Editing a minibinder against a recombinase catalytic domain

The target is a resolvase/invertase-type recombinase catalytic domain-containing protein from Alphaproteobacteria.

Target sequence: MTRAAIYARYSSDRQRDASLEDQMRVCQDRAEREGWTVTTCFGDRAISGASLLRKGLQDLIAEATAGRIEIVLTEALDRLNRDQADVATIYKQLSFAGVRIVTLSEG

Starting binder: SELERFIALFKKNKKTMNPDFVRQIAEDFFSPEERRAFSRAVLENAPPERAEELARELLEALAAQ

Every structure and effect on binding described here is computed, not measured.

The first variant makes N13D and I25E in the binder. N13, in helix 1, rests on target M24 and hydrogen-bonds to target Q28; I25, in helix 2, lies against target L20. Predicted binding worsens sharply. No reliable pose emerges, possibly because a carboxylate at 25 is costly to bury against leucine. The starting binder remains the working design.

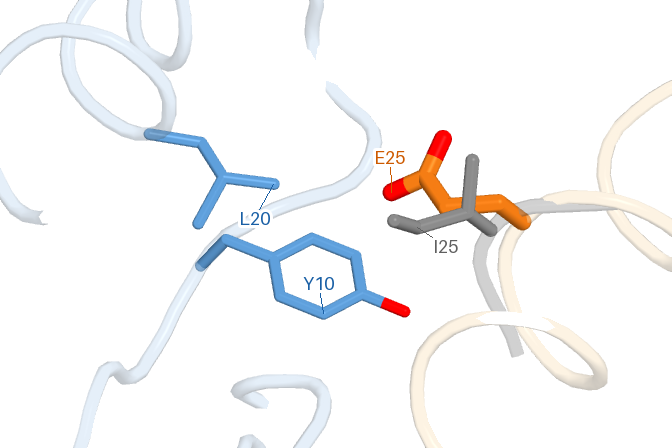
I25E overlaid on the earlier pose, with the old side chain gray, the new one orange, and target Y10 and L20 blue. Here and below, any dashes link polar atoms that lie close in one sampled model; some don't hold up in repeat predictions, and the text doesn't count them.

Next come K12R and N18A. K12, in helix 1, has no steady partner, while loop residue N18 touches target F42 and shares a backbone hydrogen bond with target C41. All told, the variant is predicted to bind more strongly. A18 keeps both contacts and R12 only grazes target E21, so the contacts leave the gain unexplained. Both edits enter the working design.

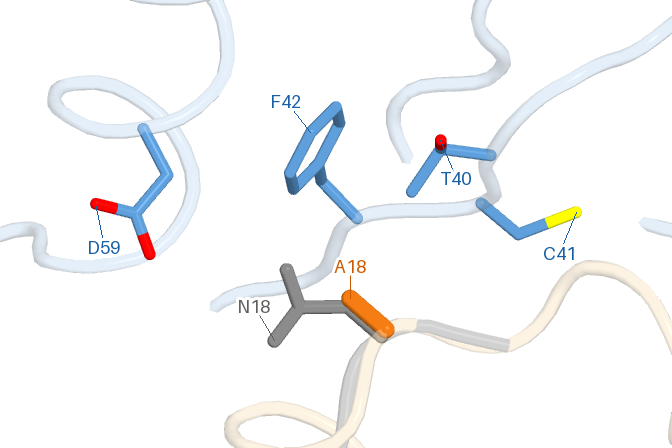
N18A beside target T40, C41, F42 and D59.

N13K and A18L change the asparagine facing target M24 and Q28 and the alanine beside target C41 and F42. Against the working design, the prediction is much weaker binding. The binder cannot be placed confidently. Either larger side chain may crowd the interface, and neither is kept.

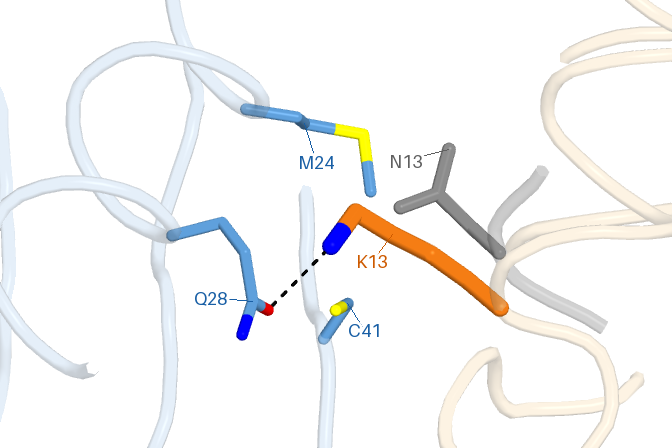
N13K near target M24, Q28 and C41.

M17F alters a loop residue lying on target M24. With it, D28T replaces a helix 2 aspartate that hydrogen-bonds to target Y10 and forms a salt bridge with target R45. Once these edits are made, the modelled interaction is undermined. F17 touches target M24 and C41, and T28 meets target Y10, S12 and R45 without either polar bond. Losing those bonds is a plausible cause, though F17 may contribute. Both edits are dropped.

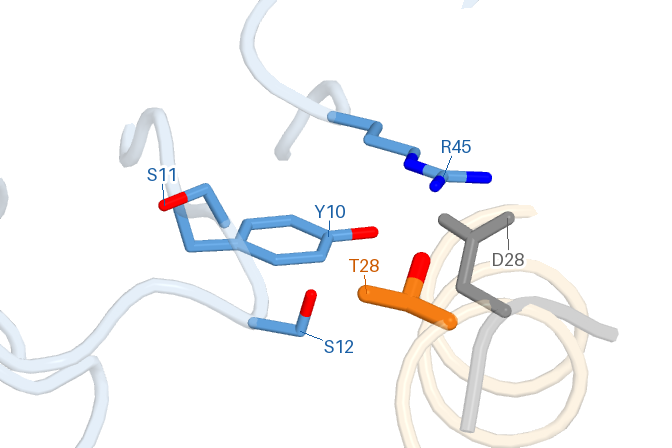
D28T among target Y10, S11, S12 and R45.

F21L is paired with F29Y. F21, in helix 2, spans target Y10, L20, M24, F42 and G43; F29, in the following loop, touches target Y10 and S12. This variant is expected to bind about as well as the working design, which stays unchanged. L21 covers a smaller patch, target Y10, C41 and G43, while Y29 keeps the old partners. The ring at 21 appears dispensable.

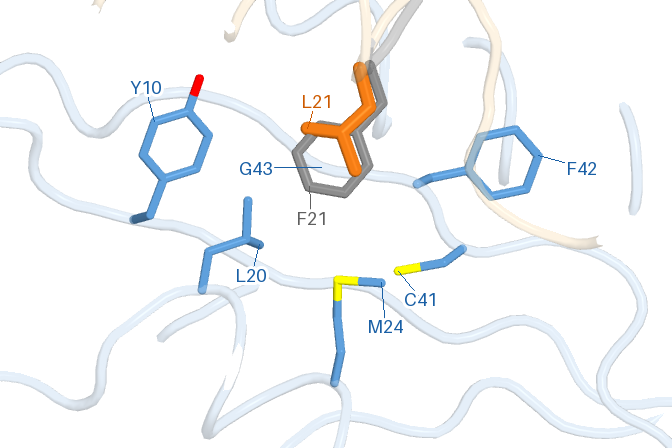
F21L with target Y10, L20, M24, C41, F42 and G43.

F29Y is now combined with T16G. Loop residue T16 sits against target V38, T39 and T40 and bonds backbone to backbone with target C41. With these edits, the complex is predicted to form less readily. G16 retains only the backbone bond, and Y29 touches target Y10 and L20. Binder R12 gains salt bridges to target D29 and E32, while binder R5 loses its bridge to target E21. Glycine may loosen the loop by removing packing and adding flexibility. The variant is set aside.

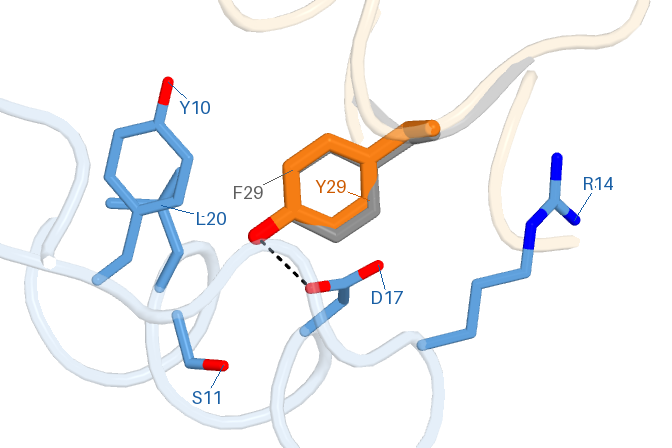
F29Y near target Y10, S11, R14, D17 and L20, with the old binder overlaid on the new pose.

Another variant joins F29Y to N13Q, lengthening the amide that contacts target M24 and Q28. Computed binding worsens. Q13 still touches target M24 but loses the hydrogen bond, and binder M17 comes away from M24. Y29 stays on target Y10 and bonds to the backbone of target S11. The longer amide may disturb local packing, though its effect is not isolated. Neither edit stays.

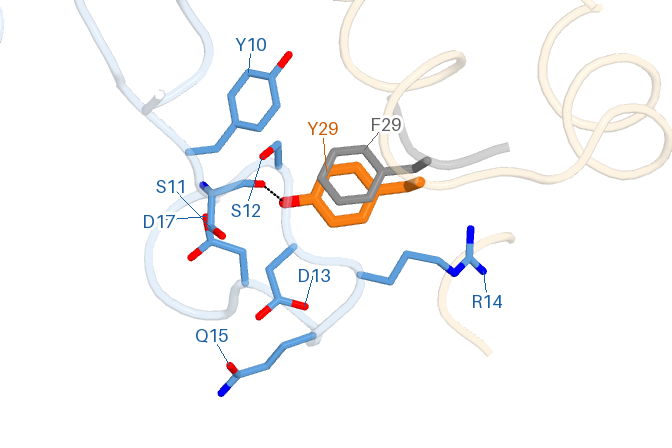
F29Y beside target Y10, S11, S12 and neighboring residues.

E2W changes a helix 1 residue with no steady contact, and D28S changes the partner of target Y10 and R45. Overall, the variant is predicted to bind far more weakly and is discarded. It has no dependable pose. Serine, like threonine, cannot form a salt bridge, which again suggests that the charge at 28 matters.

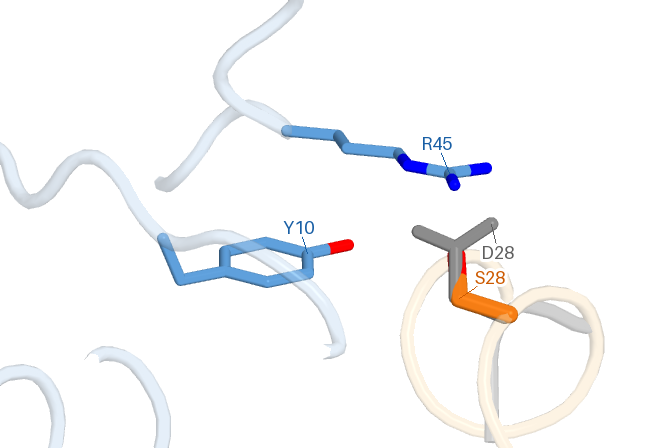
D28S overlaid on the earlier pose, with target Y10 and R45.

E2Y revisits that uncontacted position, while A18V branches the side chain next to target C41 and F42. Compared with the working design, predicted binding is weaker. Y2 reaches target R14 and V18 keeps the alanine's contacts, so no lost contact accounts for the decline. E2 and A18 remain.

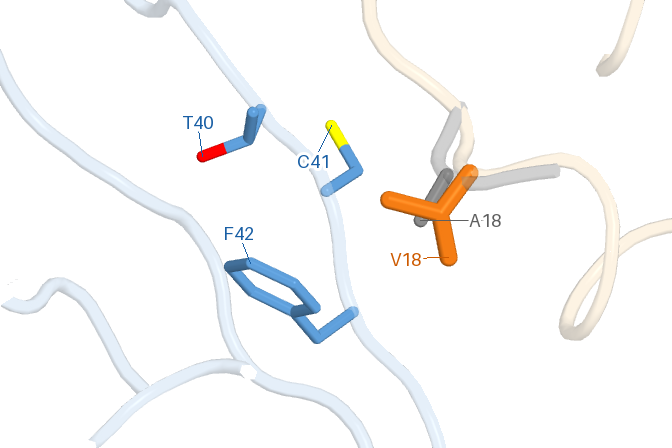
A18V against target T40, C41 and F42.

F6R and F21L replace two phenylalanines: F6, in helix 1, on target L20, and F21, on the broad patch around target Y10 and F42. Once both are made, the modelled interaction is strengthened. R6 forms a salt bridge with target E21, and L21 touches only target G43. Since the earlier variant containing F21L was neutral, the new charge pair is a plausible explanation, though untested alone. Both edits join the working design.

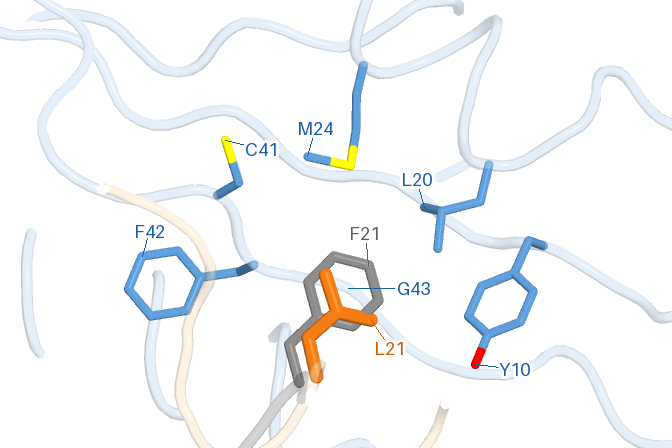
F21L amid target Y10, L20, M24, C41, F42 and G43.

T16M and D28W enlarge the threonine lying along target V38 to C41 and the aspartate bonded to target Y10 and R45. The variant is expected to bind far less avidly than the working design. Its placement is uncertain. Loss of the salt bridge and added bulk at either site could all contribute, and neither edit is retained.

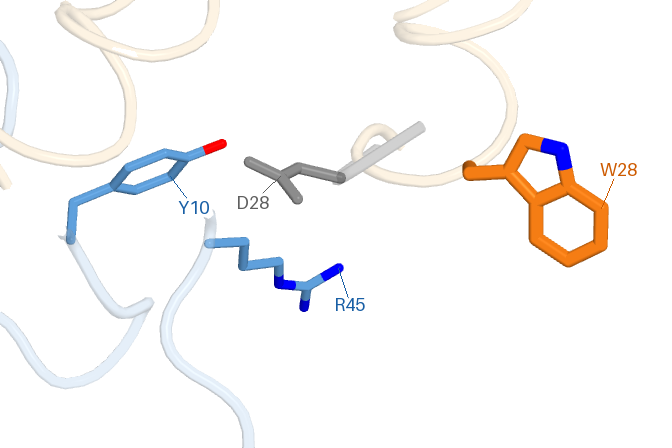
D28W overlaid on the earlier pose, beside target Y10 and R45.

A18V returns with L21K. A18 contacts target C41 and F42, and L21 rests on target G43. After these edits, the complex is predicted to form much less readily, with no trustworthy pose. Lysine may bring charge into a largely nonpolar patch, and valine at 18 has already appeared in a losing variant. The working design stands.

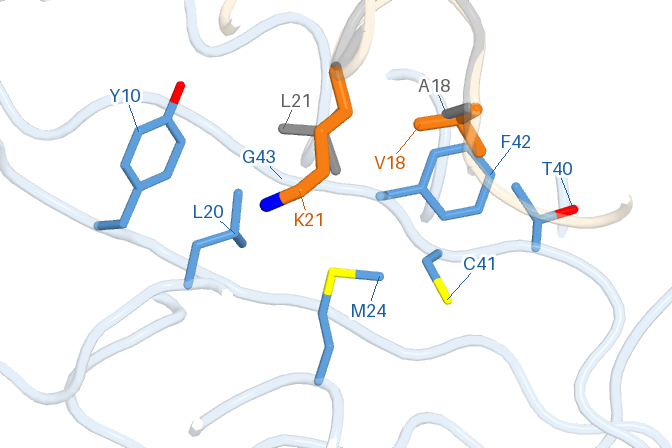
L21K and A18V overlaid on the earlier pose, near target Y10, L20, C41, F42 and G43.

L21A trims the side chain on target G43. Alongside it, Q24M replaces a helix 2 glutamine that touches target D44 and hydrogen-bonds to the backbone of target G43 and R45. Predicted binding worsens greatly, leaving no reliable geometry. Methionine cannot reproduce those bonds and alanine offers little packing, so either could be responsible. Both are dropped.

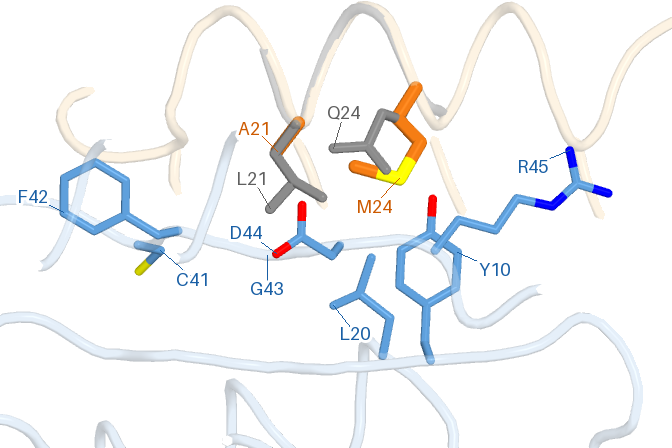
Q24M and L21A overlaid on the earlier pose, near target Y10, G43, D44 and R45.

L9Y and M17V edit two residues that meet target M24; L9, in helix 1, also touches target L20 and E21. Taken together, the edits give far weaker computed binding and are not kept. No pose is convincing. Tyrosine may be too large for this hydrophobic contact, or valine too short.

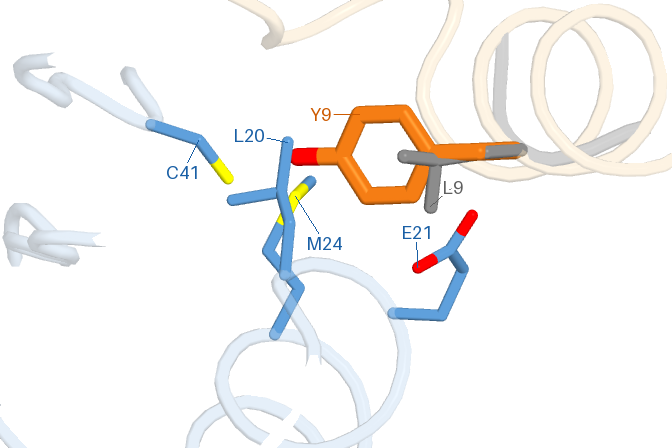
L9Y overlaid on the earlier pose, with target L20, E21, M24 and C41.

R6K changes the salt-bridge partner of target E21, and L21R changes the leucine on target G43. Relative to the working design, the prediction is much weaker binding, without a confident placement. Lysine preserves the charge at 6, so suspicion falls more on position 21, where a positive charge again accompanies a large loss. R6 and L21 stay.

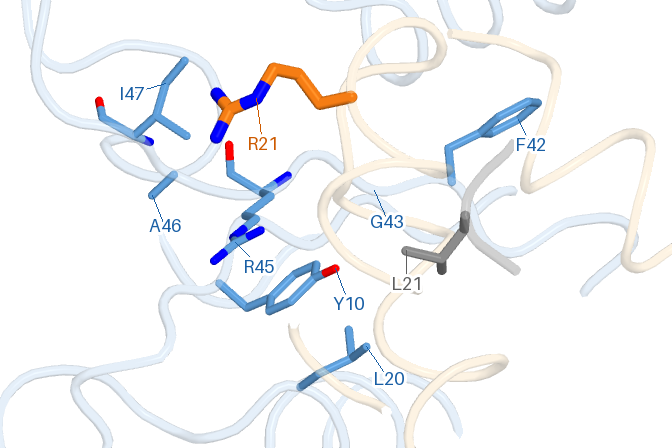
L21R overlaid on the earlier pose, near target Y10, L20, F42, G43 and R45.

N13S shortens the residue contacting target M24 and Q28. It comes with D20Y, replacing a helix 2 aspartate that touches target K55 and lies near the like charge of target D44. With both in place, the modelled interaction is strengthened. S13 just brushes target M24, so the bond to target Q28 appears inessential. Y20 still lies against target K55, and relief of repulsion may explain the gain, although the edits are not separated. This becomes the working design.

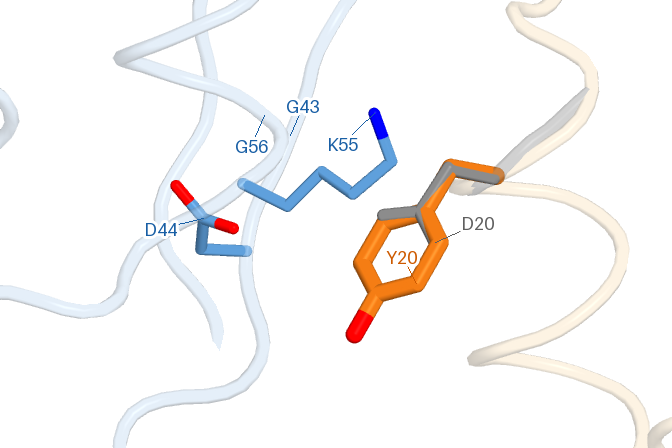
D20Y among target G43, D44, K55 and G56.

R6N and Y20W follow. R6 now forms its salt bridge with target D17, and Y20 touches target K55. The variant is expected to bind less avidly than the working design. N6 has no steady partner, while W20 keeps target K55 and adds a hydrogen bond to target D44. The lost salt bridge may outweigh that addition. Neither edit is adopted.

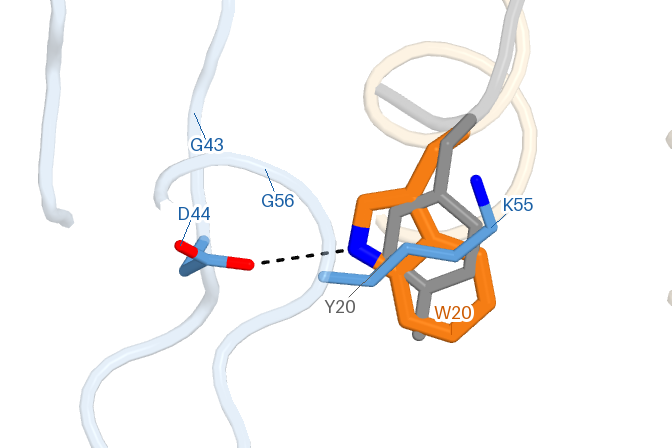
Y20W among target G43, D44, K55 and G56.

The best design carries F6R, K12R, N13S, N18A, D20Y and F21L. It is predicted to bind far better than the starting binder, with a confidently modelled interface.

Final binder: SELERRIALFKRSKKTMAPYLVRQIAEDFFSPEERRAFSRAVLENAPPERAEELARELLEALAAQ

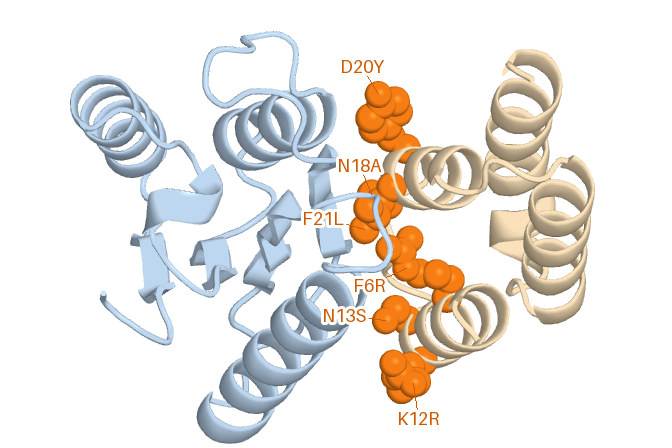
The final complex, with the target pale blue, the binder pale orange, and side chains that differ from the start as orange spheres.

The predictions favor a binder with complementary charges around a nonpolar center, although paired edits make each single-position preference an inference. Arginines at binder positions 5 and 6 meet target E21 and D17, while binder D28 bonds to target Y10 and R45. Binder L9, M17, L21 and I25 supply medium-sized hydrophobic side chains for the surface around target Y10, L20 and M24. The binder loop pairs its backbone with target C41 and does best with threonine at 16 and a small alanine at 18. Small, neutral serine at 13 and uncharged tyrosine at 20, against target K55, are favored together.

The predictions argue against placing charge at binder positions 13, 21 or 25, removing the acid at 28, or replacing R6 or T16. They also disfavor variants with leucine or valine at 18, with the packing at 9 and 17 reshaped, or with both L21 and Q24 replaced.